# Side-chain replacements in a nanobody designed against a Bacillus site-specific integrase

The target is a site-specific integrase from an unclassified Bacillus, or possibly one domain of it.

Target sequence: MFLEKLFPHDKKLSIHTVKAYRSDAKTLLSFLTDHSLSFRDIGFPEVKAYNKFIKEKHPAKSSIRKLEVFRRVLDFGYETQFYKAHLSTWISKPISKKG

Starting nanobody, numbered sequentially along the chain: QVQLQESGGGLVQAGGSLRLSCAASGYTYDALFEGWYRQAPGKEREFVAAIAADGNSKYADSVKGRFTISRDNAKNTVYLQMNSLKPEDTAVYYCAALVFGEKLVVYWGQGTQVTVSS

Here is the predicted structure of the unmutated complex.
């Protein structure tokens, strides 16, 4: 049985967060399709290419979120042995900012 | 509230076949990856097979040629066809999915027992 955490104050924020993550995942899927790539084809050159594409096309905040989604995809693929290499190590850690 | 439910486990003779199913239900469900893991008594959980949203699949070396993963998008169900079963395949089999739900999260099923007798 799955536990879902419902926070009434966070319902609006959760909906916006879900839309943002879904949009970020669709950006990755579109990139792969546009370059005639599949998930199986992702290696270090493709990680570098996507990292560059995102940083050139999007503002810093949006780039950080899109690359975090990519990192999670690469980490799951590594855990499931879909990828032999720990590809997410090529994605720079976000620059920490105090708000 | 995504739920994954495995079925199709049981007792089978060596050389036999089973088909495991992992049915997904929930308010919103999209997966980038789905996969199967197994855990035998006294051993660590190990990867068996995975399928990506684009249909590409990957298998552990120990099951290549014997197991086939497939996906029915209309039913939100992933299958593991297990042929030429060996006693070494005896384990609890878990399905897992990386899913766009309320957030990008890995969900796990509760597991189904597969027992292969010689």
């Amino acid at each position: 049985m799955f536990l879902e955490k419902l926070f009434p104050h966070d319902k609006k924020l959760s909906i916006h967060t879900v839309k943002a993550y879904r949009s970020d995942a669709k950006t990755l899927l579109s990139f792969l399709t546009d370059h005639s790539l599949s998930f199986r084809d992702i290696g270090f050159p493709e990680v570098k290419a996507y990292n560059k594409f995102i940083k050139e096309k999007h503002p810093a905040k949006s780039s950080i979120r899109k690359l975090e989604v990519f990192r999670r995809v690469l980490d799951f693929g590594y855990e499931t042995q879909f990828y032999k290499a720990h590809l997410s190590t090529w994605i720079s850690k976000p620059i920490s900012k105090k708000g | 509230q995504v739920q994954l439910q495995e079925s199709g486990g049981g007792l089978v003779q060596a050389g036999g076949s089973l088909r495991l199913s992992c049915a997904a239900s929930g308010y919103t469900y999209d997966a980038l990856f789905e996969g199967w893991y197994r855990q035998a008594p006294g051993k660590e959980r190990e990867f068996v097979a995975a399928i990506a949203a684009d249909g590409n699949s990957k298998y552990a070396d120990s099951v290549k040629g014997r197991f086939t993963i497939s996906r029915d998008n209309a039913k939100n169900t992933v299958y593991l066809q297990m042929n030429s079963l060996k006693p070494e395949d005896t384990a609890v089999y878990y399905c897992a999915a990386l899913v766009f739900g309320e957030k990008l999260v890995v969900y796990w099923g509760q597991g189904t027992q597969v027992t292969v007798s010689s």

All structures and effects described here come from computation, and none has been measured experimentally.

## The CDR loops

Trial 1 makes the replacement Y29D in CDR1, where the tyrosine has no stable contact with the target. With aspartate in its place, predicted affinity falls relative to the parent, the best design so far and here the starting sequence. The variant cannot be placed reliably on the target. Direct contacts do not explain the loss, although the tyrosine may help to shape the loop.

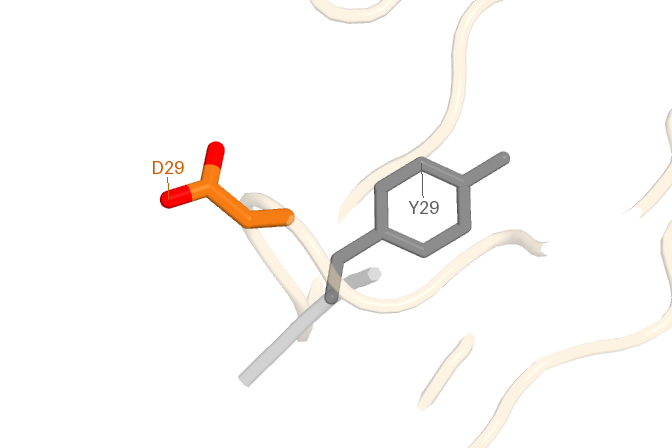
Y29D overlaid on the parent's pose, with the old side chain in gray and the new one in orange; target residues, blue in the close-ups, are here too distant to appear. These views use one predicted model apiece and draw its polar contacts as dashes; the text counts only contacts that most of the models share.

Trial 2 introduces L98I in CDR3, at a leucine that rests against target V73 and F76. The prediction flags a possible loss of affinity, and the leucine stays. No dependable binding geometry emerges. Because the two side chains are equally large and similarly nonpolar, shape is the likely issue: isoleucine branches closer to the backbone and may fit this helical surface less well.

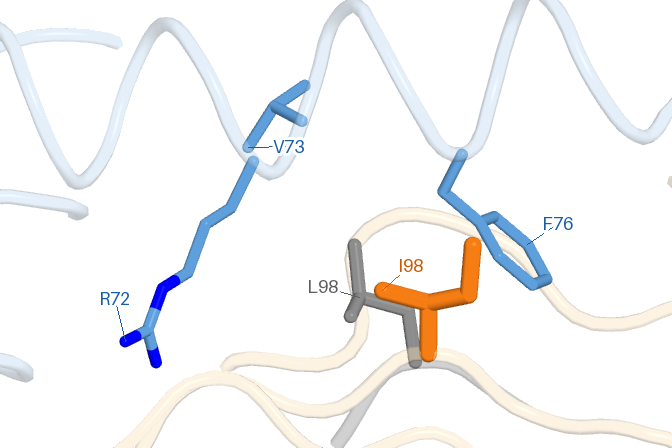
L98I overlaid on the parent's pose, with target R72, V73 and F76.

Trial 3 tests D54N in CDR2. The aspartate lies against target S38 and F39 and forms a hydrogen bond with the F39 backbone. Computed binding is weaker, so the parent stands. The variant's placement is uncertain. Asparagine keeps the shape but removes the charge, and its amide may be a poorer hydrogen-bond acceptor for the target backbone than the carboxylate.

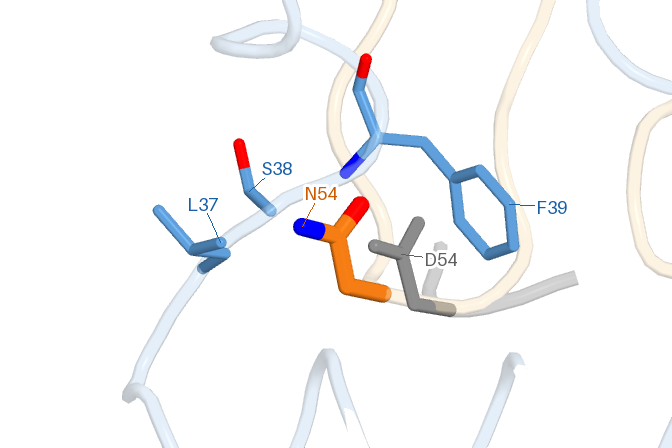
D54N beside target L37, S38 and F39.

Trial 4 combines N56R in CDR2 with G101E and V106N in CDR3. In the parent, N56 contacts target R40, G101 grazes target V18, and V106 lies on target F76. The set is predicted to be detrimental to binding and is dropped. Its contacts cannot be assigned with confidence. An arginine beside target R40 could be repelled, an amide may suit target F76 poorly, and losing glycine could strain the loop, but these effects cannot be separated.

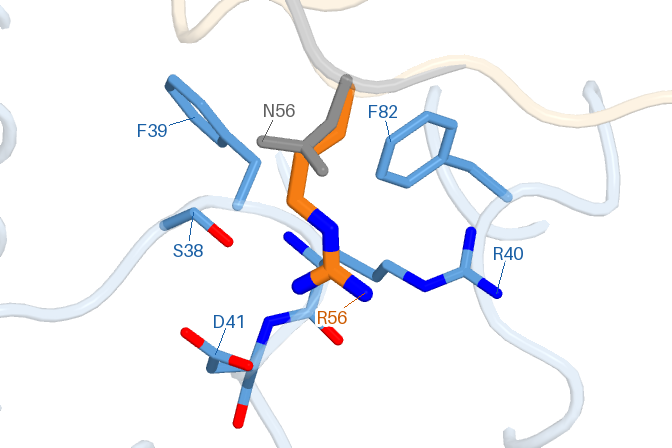
N56R overlaid on the parent's pose, with target S38, F39, R40, D41 and F82.

Trial 5 reverses a CDR3 charge with K103E, at a lysine that only brushes target V18. When glutamate is introduced, modelled affinity falls, and the lysine is retained. The model does not settle on a trustworthy complex. So marginal a contact does not account for the result, which may instead reflect longer-range electrostatics.

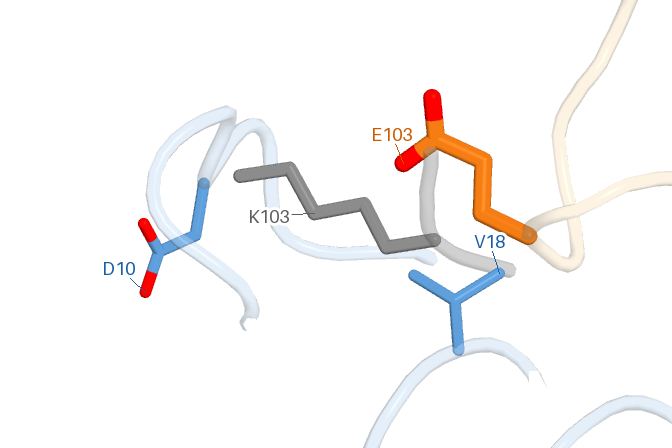
K103E with target D10 and V18.

Trial 6 makes F33Y in CDR1. The phenylalanine sits in a largely aromatic cluster formed by target F39, V73, F76, F82 and Y83. The calculation points to a possible affinity loss, leaving the parent unchanged. The tyrosine has no well-defined position, but a plausible cost is the burial of its hydroxyl among nonpolar groups without a hydrogen-bond partner.

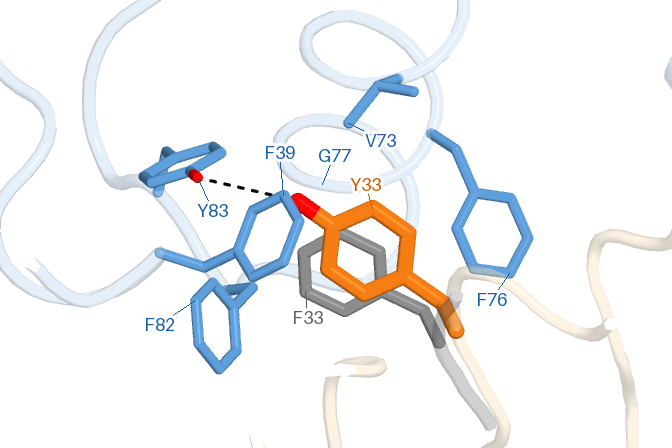
F33Y among target F39, V73, F76, G77, F82 and Y83.

Trial 7 returns to the CDR3 leucine that contacts target V73 and F76, this time with L98Y. Weaker binding is computed, and the replacement is discarded. The bound arrangement is again unresolved. With both an isomer and a larger aromatic residue disfavored, the site appears to select for the particular shape of leucine.

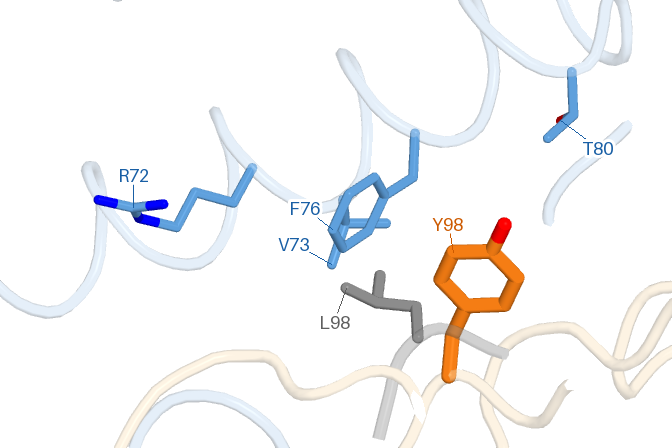
L98Y with target R72, V73, F76 and T80.

## The target face bearing F39, F76 and F82

Trial 8 combines A52P in CDR2 with V99I and V106T in CDR3. Binder A52 contacts target F39 and F82, binder V106 contacts target F76, and binder V99 has no persistent partner. The combination is predicted to benefit binding, and it becomes the parent with all three replacements.

P52 and T106 keep the partners of their predecessors, and I99 remains out of steady contact, but the nanobody shifts on the target. Framework Y37 now hydrogen-bonds to target T80 instead of the backbone of target E79. Binder A50 reaches target F82 and binder N56 reaches target S38, while binder L32 and F47 lose their contacts with target L29 and T80, respectively. Proline may stiffen CDR2 while offering a nonpolar ring to the aromatic residues, and threonine preserves the branched shape of valine. The gain cannot be assigned to any one replacement.

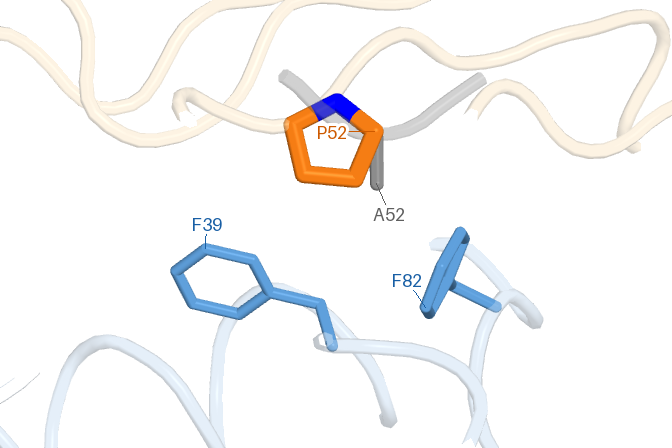
A52P beside target F39 and F82.

Trial 9 places A97M in CDR3, where the alanine makes only glancing contact with target F76. With methionine present, predicted affinity drops, and the alanine is kept. The longer side chain finds no lasting contact, the binder moves, and its L104 separates from target Y21. The added bulk may disturb the seating of CDR3 while contributing nothing to the interface.

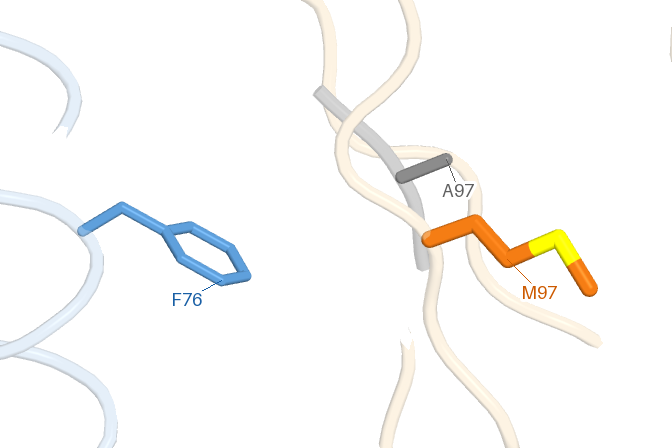
A97M near target F76.

Trial 10 joins T28I in CDR1 with A97V and Y107F in CDR3. Binder T28 has no stable contact, A97 skims target F76, and Y107 lightly touches target K5 and P8. A possible loss of affinity is flagged in the prediction, so none is carried forward. V97 still only skims target F76, and neither I28 nor F107 engages the target steadily. The pose shifts and binder L104 again leaves target Y21. That parallel with A97M suggests a role for position 97, although this trial does not isolate it.

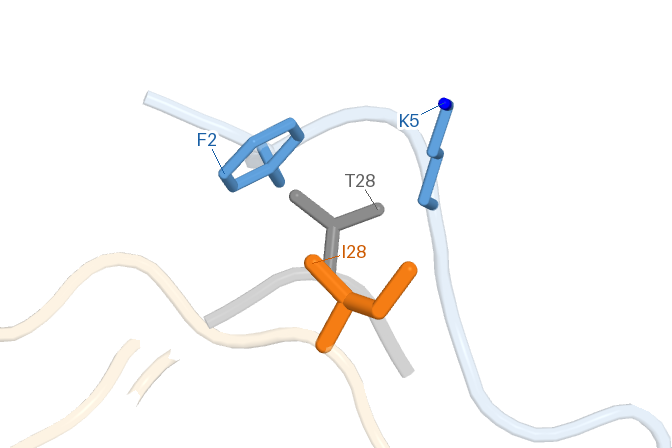
T28I with target F2 and K5, the parent overlaid on the variant's pose.

Trial 11 tests A50Y in CDR2, at an alanine that lies against target F82. Computed binding is much weaker, and the parent is retained. No credible pose is obtained. A rigid phenol may be hard to accommodate where a methyl group already reaches the target, though the roles of its bulk and its hydroxyl cannot be distinguished.

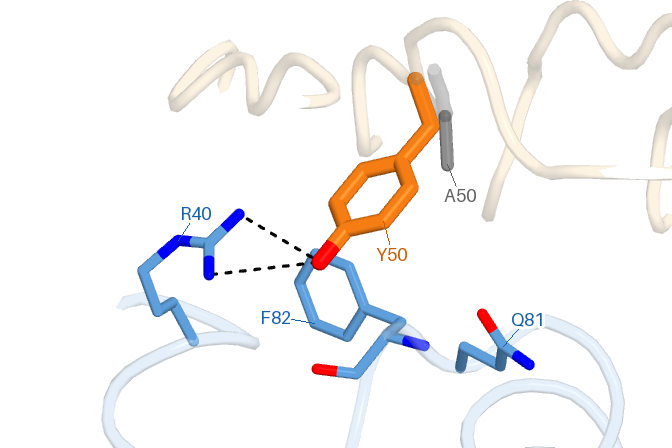
A50Y with target R40, Q81 and F82.

## Nonpolar contacts on the target's helices and loops

Trial 12 introduces L104T in CDR3. The leucine nestles against target Y21, V69 and R72, and its backbone hydrogen-bonds to R72. Relative to the parent, the replacement is expected to impair binding and is not adopted. Threonine holds none of these contacts steadily, and in the shifted pose binder F100 gains target V69 but loses target R22. The shorter, more polar side chain probably cannot bridge these helical residues as leucine does.

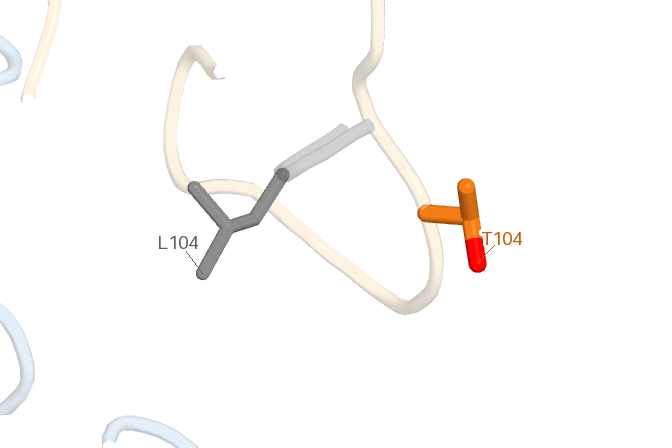
L104T with the parent overlaid on the variant's pose and no target residue near enough to be drawn.

Trial 13 repeats F33Y, now in the parent carrying P52, I99 and T106. The phenylalanine is still surrounded by target F39, V73, F76, F82 and Y83. When tyrosine enters this background, predicted affinity falls sharply, and F33 stays. Once more the complex cannot be modelled reliably. A loss in both backgrounds strengthens the inference that this cluster accommodates a hydroxyl poorly.

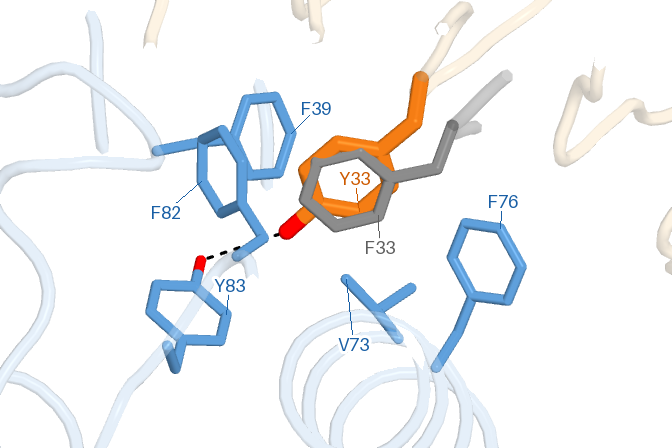
F33Y with target F39, V73, F76, F82 and Y83.

Trial 14 revisits the CDR2 alanine next to target F82 with A50W. The model signals a possible affinity loss, less severe than for A50Y, and the alanine remains. Tryptophan contacts target F76 as well as F82, but the binder shifts and framework F47 parts from target Q81. The new contact seems not to repay that displacement. Both aromatic replacements suggest limited room at position 50, yet size alone cannot explain why the larger ring is the less damaging.

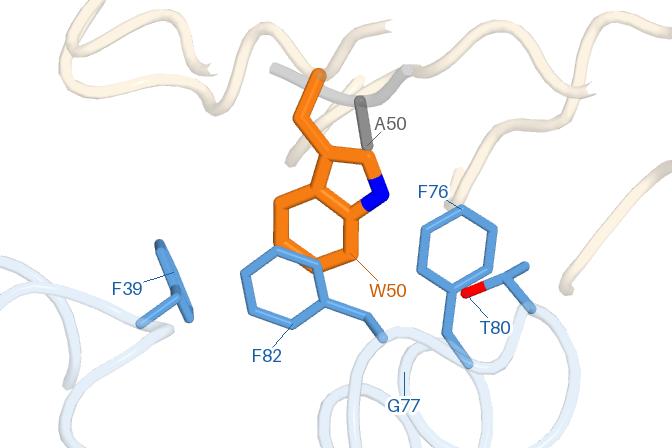
A50W among target F39, F76, G77, T80 and F82.

## The surface from target R22 to R40

Trial 15 makes D30P in CDR1, where the aspartate lies against target R22 and forms a salt bridge with it. Computed binding is essentially unaltered, and the parent is kept. Proline makes no sustained contact. As the pose adjusts, binder F33 gains target G77 and binder A50 loses target F82. The salt bridge may contribute little, as is common for pairs exposed to water, or a stiffer loop may offset its removal.

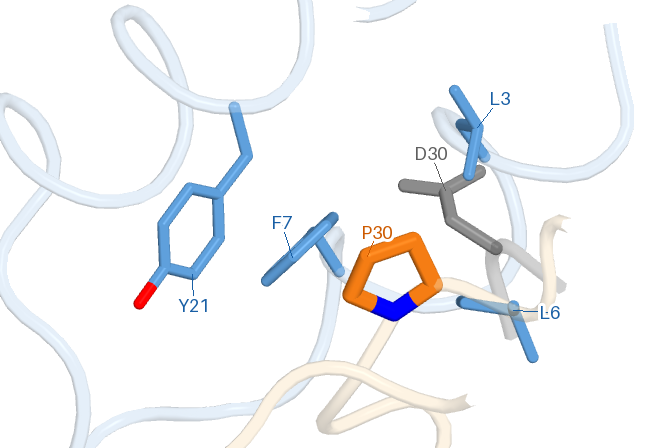
D30P with target L3, L6, F7 and Y21, the parent overlaid on the variant's pose.

Trial 16 tests F33M at the CDR1 residue enclosed by target F39, V73, F76, F82 and Y83. The replacement is predicted to be roughly neutral for binding and is not carried forward. Methionine retains the aromatic partners and loses target V73. Read alongside F33Y, this suggests that the position needs a sizeable nonpolar side chain more than it needs a ring.

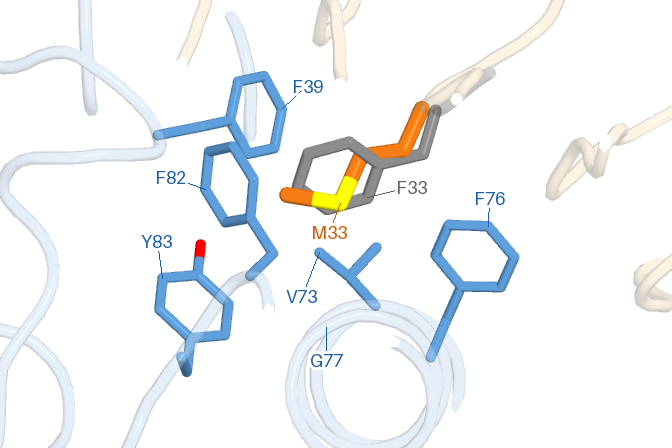
F33M among target F39, V73, F76, G77, F82 and Y83.

Trial 17 introduces F100I in CDR3, where the phenylalanine covers target Y21, R22 and A25. With isoleucine in place, predicted affinity rises, and the variant becomes the parent. I100 stays against target Y21 and R22 but gives up A25. The contacts alone do not explain the gain, although a compact aliphatic group may sit more comfortably on this helix than a ring.

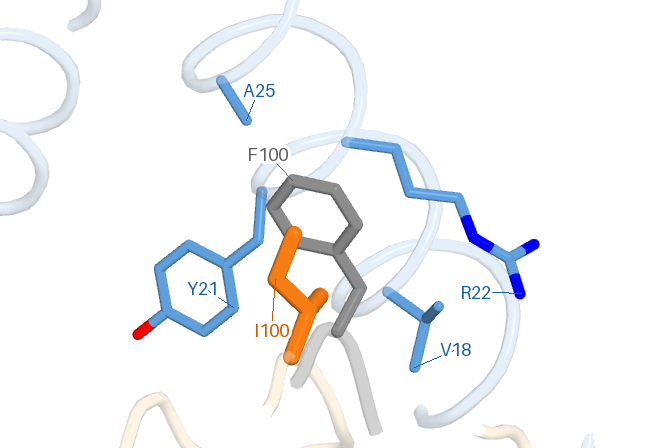
F100I beside target V18, Y21, R22 and A25.

Trial 18 makes N56S in CDR2, at an asparagine that touches target S38 in the current parent. The prediction flags a possible gain in affinity, and the replacement is adopted. Serine hydrogen-bonds to the backbone of target F39 and R40 and rests against R40, which binder K58 now also contacts. Its short side chain probably sets the hydroxyl at a suitable distance from the target main chain and lets CDR2 lie close.

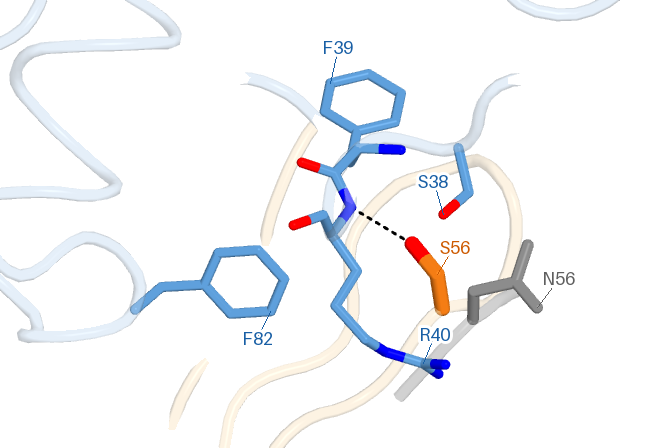
N56S with target S38, F39, R40 and F82.

## The interface as a whole

The best design carries A52P, N56S, V99I, F100I and V106T. Its predicted binding is far better than that of the starting nanobody, and its interface is modelled with moderate confidence.

Final sequence: QVQLQESGGGLVQAGGSLRLSCAASGYTYDALFEGWYRQAPGKEREFVAAIPADGSSKYADSVKGRFTISRDNAKNTVYLQMNSLKPEDTAVYYCAALIIGEKLVTYWGQGTQVTVSS

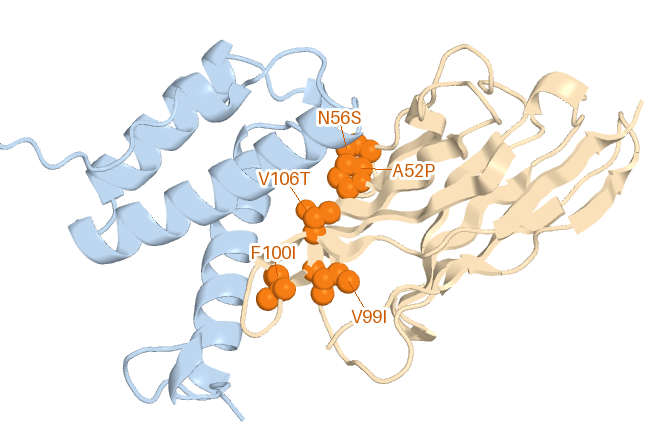
The final complex, with the target in pale blue, the binder in pale orange and the side chains that differ from the start as orange spheres.

The predictions favor a binder that covers the target's V73, F76 and F82 patch with well-fitted nonpolar side chains: phenylalanine or methionine at binder position 33 and leucine at 98. Leucine at 104 spans target Y21, V69 and R72, and isoleucine is preferred to phenylalanine at 100, against target V18, Y21 and R22. Proline at 52, isoleucine at 99 and threonine at 106 are supported only as a group.

Around this core, the predictions favor short polar side chains that hydrogen-bond to the target backbone at F39 and R40, namely aspartate at binder position 54 and serine at 56. In the final model, binder Y37 and K58 also bond to the target backbone, Y37 at E79 and T80 and K58 at F82, though neither is varied. The salt bridge from binder D30 appears dispensable, at least when proline takes its place.

The predictions disfavor tyrosine at binder position 33, aromatic bulk at 50, a long side chain at 97, isoleucine or tyrosine at 98, and a short polar residue at 104. They also argue against asparagine at 54 and against the acidic replacements at 29 and 103, even though those two positions have little or no direct contact with the target.